Side-chain recognition between a minibinder and PhoP

The starting design is an 83-residue helical minibinder that lays its second helix against a helical surface of the bacterial alkaline phosphatase synthesis transcriptional regulatory protein PhoP. All structures here are computed, and each verdict rests on a prediction of interface quality, not on a measured affinity.

Target sequence: MAISKIMVVDDSTVDLLNLKNIVSDAGYQVITASSGQEAIDKSATEMPDLIFMDVVMQQMDGYQACREISHEPKTKHIPIIFVTSKGQKADRMWAEMQGGKSLVQKPYTPAQIIEQINAFQ

Starting binder sequence: SRYEAMKRGMIAQGFSRQDRLTMLGHMYRATPGIPQELKRAVERAIADPGSEANVREVERLMRAHPATLPDALRFMEMVKRAN

In silico complex, binder last:
């Protein structure tokens, strides 16, 4: 099993808790971050195996956080999956250009989250 | 400009007008030095491209931040055409 520790990033307390509970209920260790900067910092210190990244956040959006994590040698290997209300073809293309591996459109189901995790195992 | 190159590539790949506007919005928002107020005004204009008030507000803000002017003018032309 290649994935055991997953970071969930969202500046909405409700959305953060919802995704944390889905991932935790599936048996993974969960690290939370409530901002893009916190996600960058914790990626380096906690070294998660996978990151779910909200796009729309105050100050630093998820695309910027993804770019910074992807440029850092110690963390650039970590797959990042965006979670966003905007999932059109152009949004998916932009996400890939920023270093993301996939995109889950809000609202999502637990099954959709688990499918993303399984795709990287 | 890089906006024009992206537009041509997206048309060649069969992207819709809305997809092209969405991509150009992403590129504009990712441009260094863009004030948050202008970024939000651009987002409002993309969401309702027929609104003359939204377009005027973007233009007002672009004049207040002249370093962004060439790319912003090209982007706003594309928003107007999507209408």
């Amino acid at each position: 099993m290649a994935i055991s520790k997953i970071m969930v990033v969202d500046d909405s307390t409700v959305d953060l808790l919802n995704l944390k509970n889905i991932v935790s209920d599936a048996g993974y260790q969960v690290i939370t971050a409530s901002s893009g900067q916190e996600a960058i910092d914790k990626s380096a210190t906690e070294m998660p195996d996978l990151i779910f990244m909200d796009v729309v956040m105050q100050q630093m959006d998820g695309y910027q956080a993804c770019r910074e994590i992807s440029h850092e040698p110690k963390t650039k290997h970590i797959p990042i999956i965006f979670v966003t209300s905007k999932g059109q073809k152009a949004d998916r293309m932009w996400a890939e250009m920023q270093g993301g591996k996939s995109l889950v459109q809000k609202p999502y189901t637990p099954a959709q989250i688990i499918e993303q995790i399984n795709a990287f195992q | 400009s890089r906006y024009e190159a992206m537009k041509r590539g997206m048309i060649a790949q069969g992207f819709s007008r809305q997809d092209r506007l969405t991509m150009l919005g992403h590129m504009y928002r990712a441009t260094p030095g863009i004030p948050q107020e202008l970024k939000r005004a651009v987002e409002r204009a993309i969401a309702d491209p027929g609104s003359e008030a939204n377009v005027r507000e973007v233009e007002r803000l672009m004049r207040a931040h002249p370093a962004t002017l060439p790319d912003a003018l090209r982007f706003m032309e594309m928003v107007k055409r999507a209408n």

Along the binder's second helix, Asp19 and Thr22 rest against the target's Ala90, while Met23 spans its Ala90, Met93 and Trp94. Binder Met27 and Ala30 also lie against Trp94, and His26 contacts the target's Tyr63 and Trp94 while hydrogen-bonding to its Asp91. From the preceding loop, binder Phe15 covers the target's Lys89, Ala90 and Met93, and from the first helix Met6 reaches its Met97. Substitutions are always in the binder, and each design is built on and compared with the baseline, the best design so far.

The design with H26S and R40S is predicted to be strongly deleterious, and no reliable binding pose emerges. Binder Arg40 has no stable target contact, so the likelier cause is the loss of His26. Serine is probably too short to reach the target's Asp91 or to replace a ring lying against its Tyr63 and Trp94.

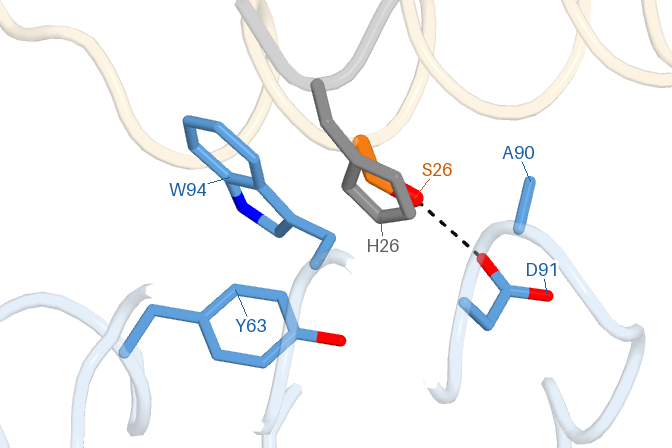
H26S beside target Tyr63, Ala90, Asp91 and Trp94, with the old side chain in gray, the new in orange and target residues in blue. In every panel, a dashed line is a polar contact in that particular model; only those that persist from model to model count as bonds in the text.

Combining D19V, H26L, M27Y and K39N is also predicted to be strongly deleterious, again leaving the pose uncertain. Leucine cannot make the histidine's hydrogen bond, valine alters the contact with target Ala90, and tyrosine puts a rigid ring where flexible methionine meets target Trp94. Only binder position 39 lacks an initial contact, and the blame cannot be apportioned.

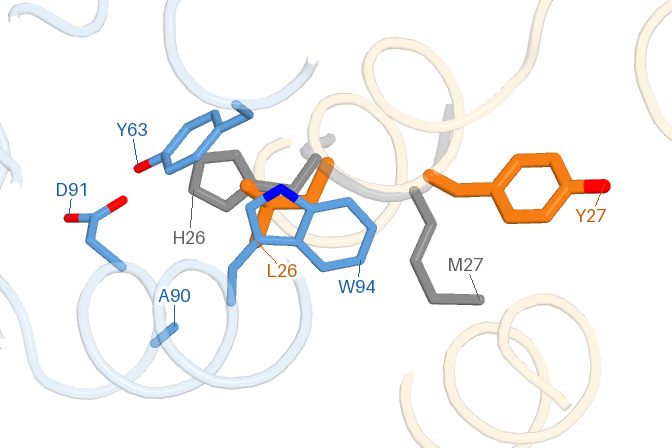
H26L and M27Y laid onto the earlier pose, with target Tyr63, Ala90, Asp91 and Trp94.

For M6K with K39Y, the predicted effect is neutral. Lysine gives up the contact between binder Met6 and target Met97, and position 39 stays off the interface. That nonpolar contact appears dispensable in this setting.

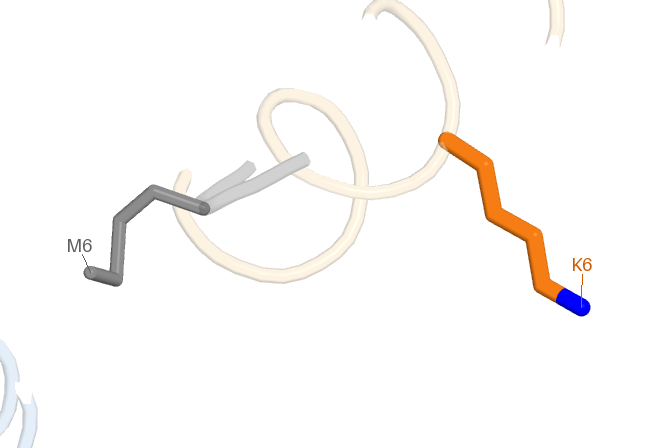
M6K, with the old binder laid onto the new pose and no target residue close enough to draw.

R2Q together with D48N is predicted to be strongly beneficial. Neither position touches the target consistently, before or after. The new contacts arise elsewhere: binder Asp71 forms a salt bridge with target Arg67 and lies against Trp94, although binder Arg74 also approaches the like-charged Arg67. Removing these charges may indirectly alter how the binder folds or sits. Both substitutions enter the baseline.

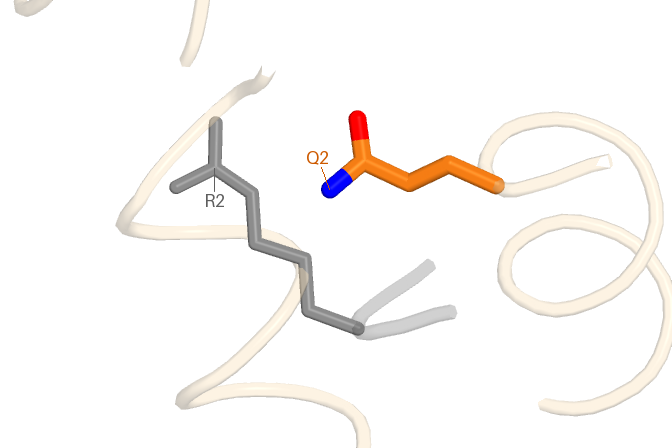
R2Q, with the old binder laid onto the new pose and no target residue within drawing range.

The set F15W, R74Q, F75P and M78F is predicted to be deleterious. Binder Trp15 keeps the partners of Phe15, and Phe78 meets target Met93 and Met97 in place of Glu96 and Met97. Gln74 removes the like-charge encounter but also a hydrogen bond to the Met97 backbone. Pro75 loses the phenylalanine's contacts with those methionines, and the Asp71 contacts vanish. Proline may distort the binder's fifth helix, though its effect is not isolated.

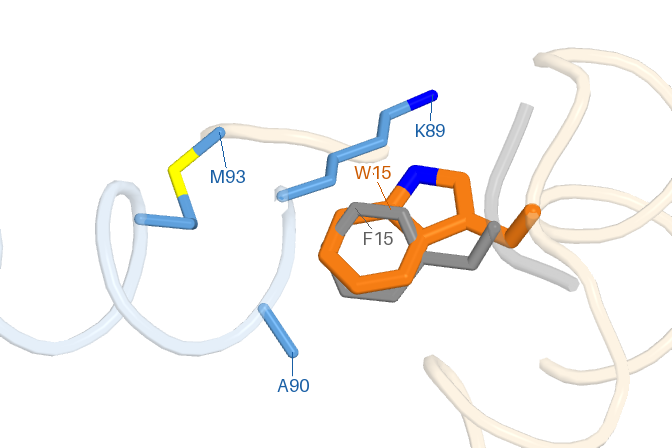
F15W with target Lys89, Ala90 and Met93.

A strongly deleterious effect is predicted for D19A with F75D. Binder Ala19 only grazes target Ala90, whose backbone the baseline's Asp19 hydrogen-bonds. Asp75 leaves target Met93 and Met97, plausibly because a carboxylate suits their greasy surface poorly. The binder shifts, losing the Asp71 contacts and the backbone hydrogen bond from its Gln13 to target Lys89.

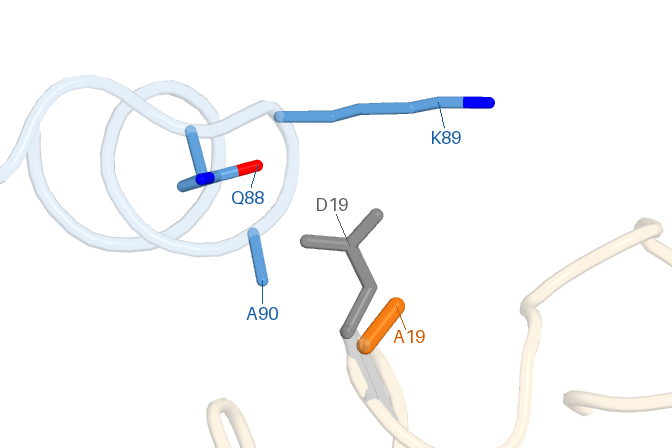
D19A with target Gln88, Lys89 and Ala90.

Together, Q13M, Y28L, F75L and N83Q are predicted to be beneficial. Binder Met13 keeps the backbone bond to target Lys89 and adds contact with Met93. Leu75 retains target Met97, while binder Met78 gains the Met93 contact that position 75 gives up, and Arg74 no longer crowds target Arg67. Binder positions 28 and 83 remain off the interface. Redistributed nonpolar contact may help, but no single substitution can be credited. All four are carried forward.

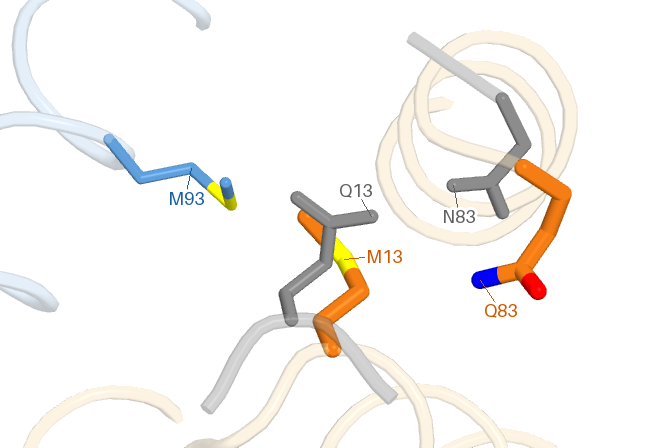
Q13M and N83Q, with target Met93.

A5K with G25L is predicted to be strongly deleterious and yields no dependable pose. Neither original residue has a lasting target contact, so the contacts offer no explanation. Binder Gly25 does adjoin His26, and a bulky leucine there might disturb the seating of the second helix.

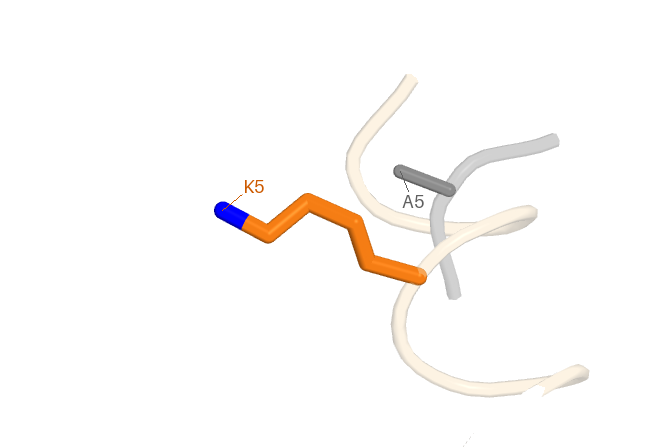
A5K, with no target residue close enough to draw.

The pair S16N and M62A is predicted to be neutral. Both positions stay clear of the target. Elsewhere, binder Met6 and Met10 gain contacts with target Met97 and Met93 respectively, binder Met13 moves from Met93 to Lys89, and Asp19 leaves target Ala90. These gains and losses seem to cancel.

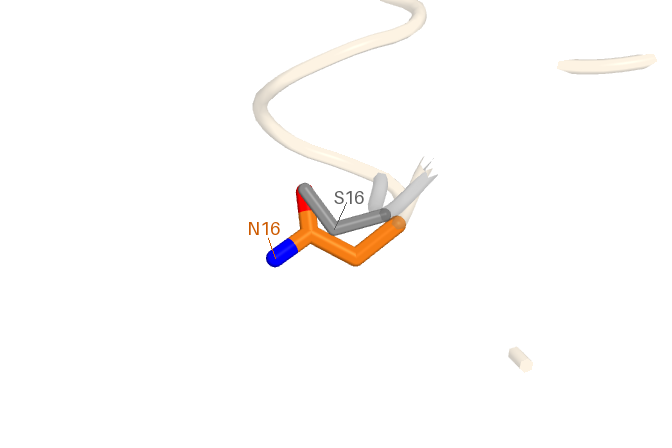
S16N, with no target residue within drawing range.

With T22V and L75N, the predicted effect is deleterious. Binder Val22 meets target Ala90 just as threonine does, but polar Asn75 loses target Met97. Binder Met23 also leaves Met97 and the Asp71 contacts disappear, while Met76 gains target Trp94. The pattern suggests that position 75 needs a nonpolar side chain.

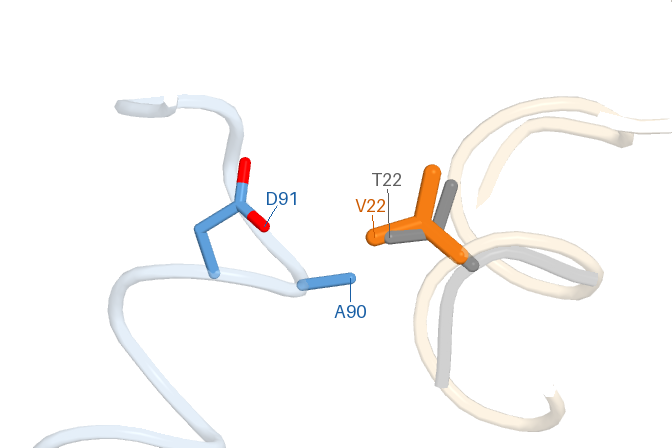
T22V with target Ala90 and Asp91.

M13Q with L69T is predicted to be strongly deleterious. Binder Gln13 keeps the backbone bond to target Lys89 but lacks the methionine's contact with Met93. Binder position 69, in a loop, makes no stable contact with either side chain. Leucine there might support the binder's own fold, but this design cannot separate the substitutions.

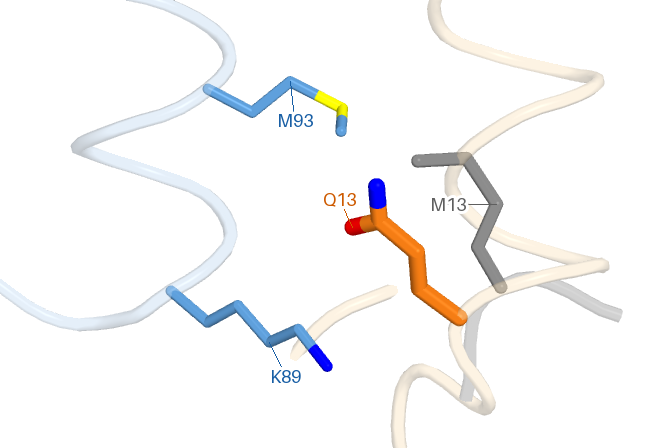
M13Q with target Lys89 and Met93.

The combination of L75V and M78Y is predicted to be deleterious. Binder Val75 touches target Met93 and Met97, while Tyr78 keeps Met93 and Glu96 but loses Met97. Binder Met13 and Met23 lose methionine contacts too, and the Asp71 salt bridge breaks. A β-branched valine and a rigid tyrosine may fit this helix and surface less well than leucine and methionine.

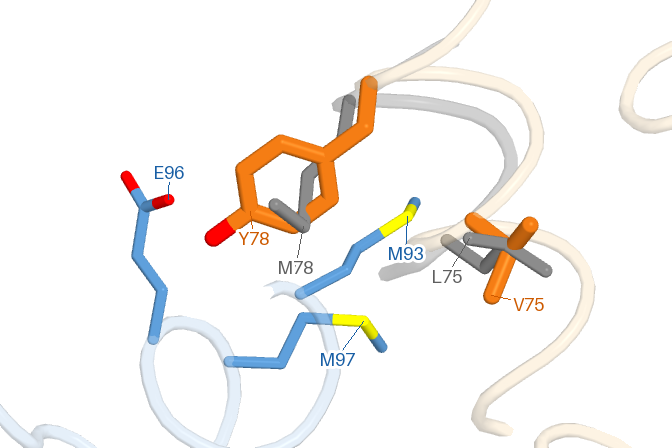
M78Y and L75V with target Met93, Glu96 and Met97.

M13Q paired with R20K is predicted to be beneficial. Binder Gln13 keeps its backbone bond and lies against target Lys89 instead of Met93, while position 20 makes no stable contact. The binder's first helix engages further, with Gln2 and Met6 on target Met97 and Met10 on Met93, although Asp19 leaves Ala90 and Met23 leaves Met97. Both substitutions join the baseline, in which Asp19 forms a salt bridge with target Lys89. Since M13Q appears here too, the earlier setback probably owes more to L69T.

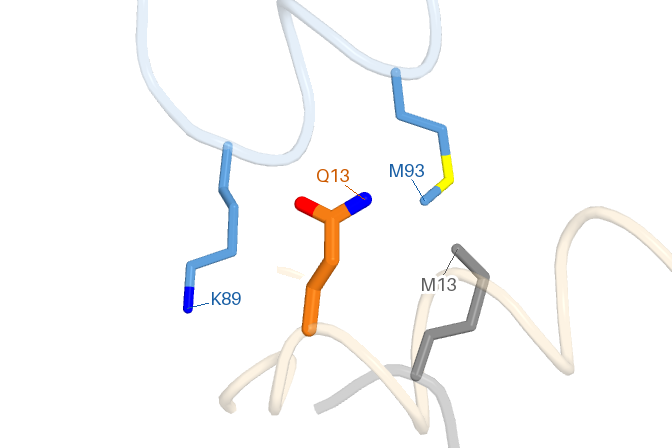
M13Q with target Lys89 and Met93, the old binder laid onto the new pose.

For F15Y with D19N, the prediction is strongly deleterious. Binder Tyr15 keeps the ring contacts and hydrogen-bonds to the target's Lys89 backbone. Asn19 touches Ala90 and bonds to the Lys89 and Ala90 backbone, and binder Met6 gains target Met93, but the salt bridge is gone. The new hydrogen bonds may not repay the lost charge pair or the cost of taking a hydroxyl out of water.

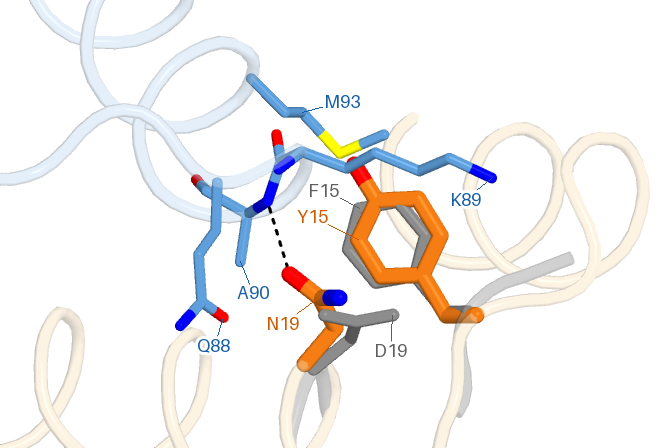
F15Y and D19N with target Gln88, Lys89, Ala90 and Met93.

Introducing G14E and D19W is predicted to be strongly deleterious, with no trustworthy pose. In the baseline, both positions hold target Lys89, Gly14 through its backbone and Asp19 through its charge. Glutamate may resist a loop shape that glycine adopts easily, and bulky tryptophan cannot make the salt bridge.

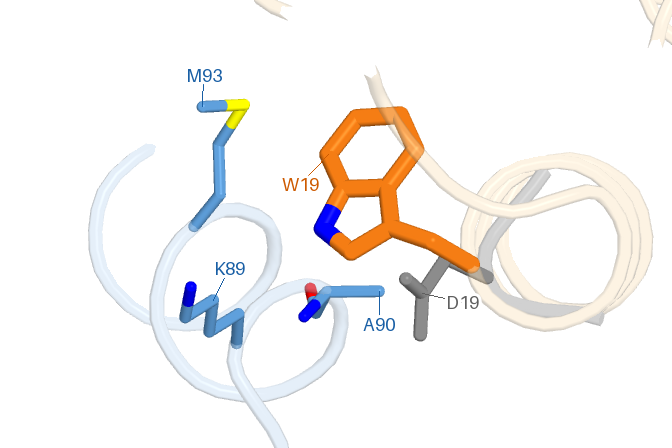
D19W with target Lys89, Ala90 and Met93.

A5K with R81K is predicted to be neutral. Neither position engages the target before or after. Lysine is thus tolerated at binder position 5 in this baseline, which points to G25L as the likelier cause of the earlier uncertain pose.

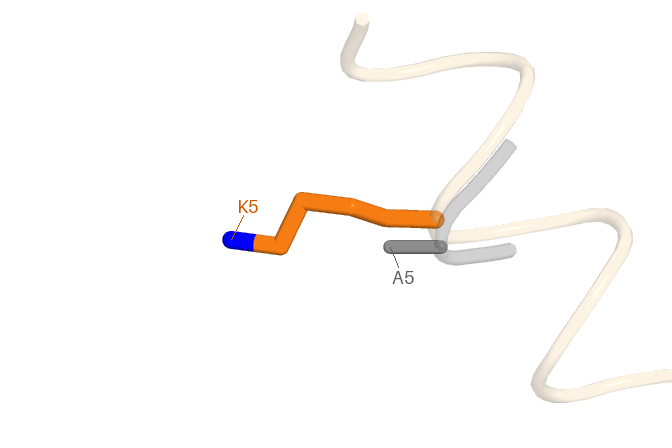
A5K, with no target residue near enough to show.

A neutral effect is also predicted for F15W with T22M. Binder Trp15 covers the same target Lys89, Ala90 and Met93, while Met22 moves from Ala90 to Gln88. Binder His26 gains contact with target Ala90 and Asp91, and Met6 with Met93. The site seems to accept a larger ring, without evident gain.

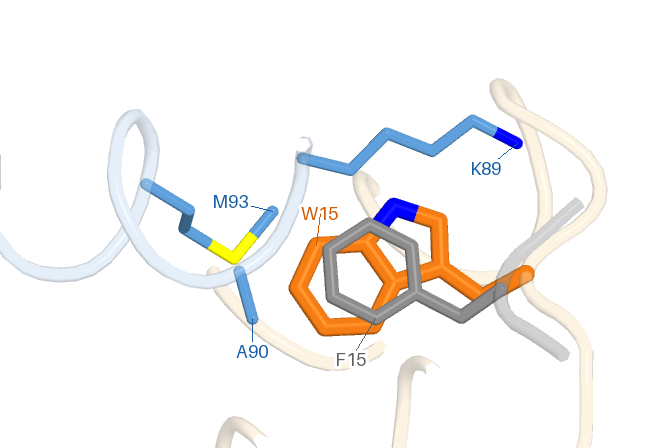
F15W beside target Lys89, Ala90 and Met93.

The design with M6F and F15Y is predicted to be strongly deleterious. Binder Phe6 meets target Met93 instead of Met97, and Tyr15 again adds a hydrogen bond to the Lys89 backbone while keeping its ring contacts. Both tyrosine designs fare badly, and tryptophan is tolerated in one, so the hydroxyl is a more plausible culprit than size, although F15Y is never tested alone.

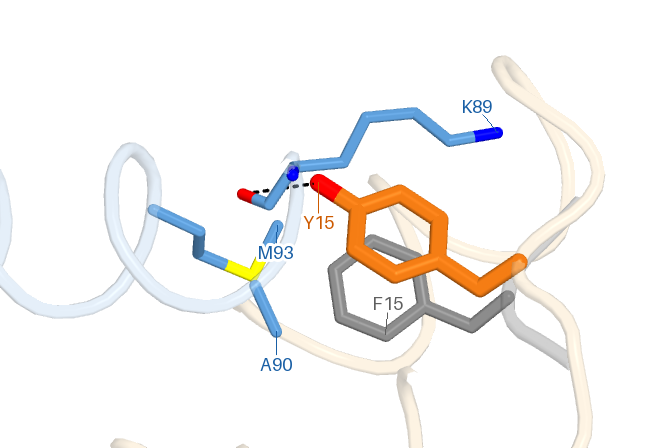
F15Y with target Lys89, Ala90 and Met93.

Q13Y with H26F is predicted to be deleterious. Binder Tyr13 keeps the backbone bond to target Lys89 but loses the glutamine's other contact with it, and the Asp19 salt bridge disappears. Phe26 touches target Tyr63, Ala90, Asp91 and Trp94 but cannot hydrogen-bond to Asp91. Broader ring contact apparently fails to offset the lost polar interactions.

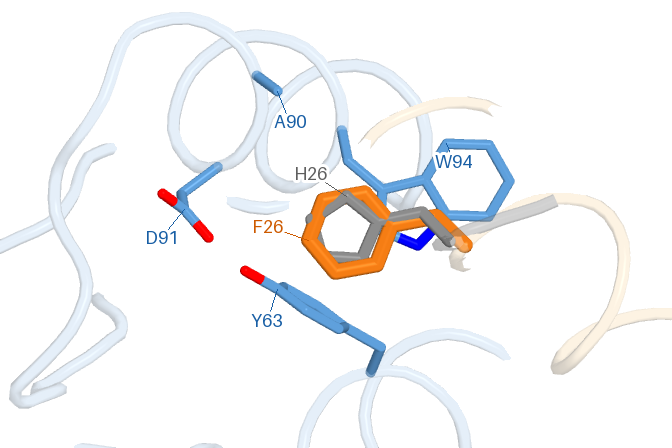
H26F with target Tyr63, Ala90, Asp91 and Trp94.

The best design overall is the baseline reached through M13Q and R20K. It differs from the start by R2Q, R20K, Y28L, D48N, F75L and N83Q, with Gln13 restored. Its interface is modelled with confidence and predicted to be far better than the original.

Final binder sequence: SQYEAMKRGMIAQGFSRQDKLTMLGHMLRATPGIPQELKRAVERAIANPGSEANVREVERLMRAHPATLPDALRLMEMVKRAQ

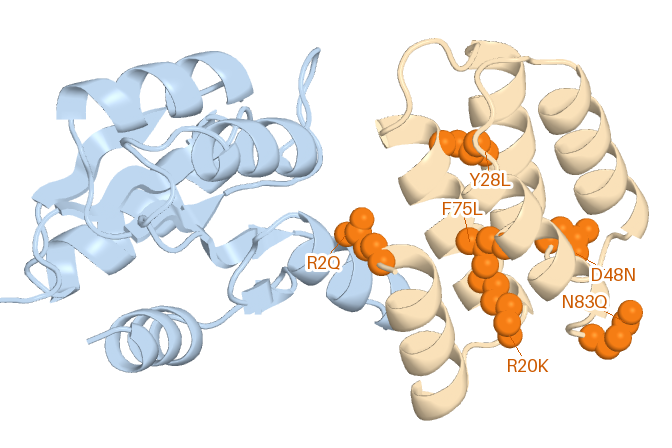
The final complex, with the target in pale blue, the binder in pale orange and side chains that differ from the start as orange spheres.

The predictions favor a binder that covers the target's nonpolar Ala90, Met93, Trp94 and Met97 and meets the neighboring charges with complementary groups. Binder Phe15, Thr22, Met23, Met27 and Ala30 supply the central surface, with Gln2, Met6 and Met10 extending it along the target's methionines. Histidine is favored at binder position 26, where it offers both a ring for target Tyr63 and Trp94 and a hydrogen bond for Asp91. Target Lys89 is best met by the charge of binder Asp19 and the backbone of Gln13 and Gly14. Leucine or phenylalanine appears to suit binder position 75, although it is not among the final design's main contacts.

The predictions disfavor designs that replace binder Asp19 or His26, put tyrosine at position 15, put a polar residue or proline at 75, or alter Gly14, Gly25 or Leu69. Because substitutions come in groups, each of these preferences is an inference. Added contacts alone do not ensure a better prediction, and the largest predicted gain comes from positions that have no stable target contact when they are changed.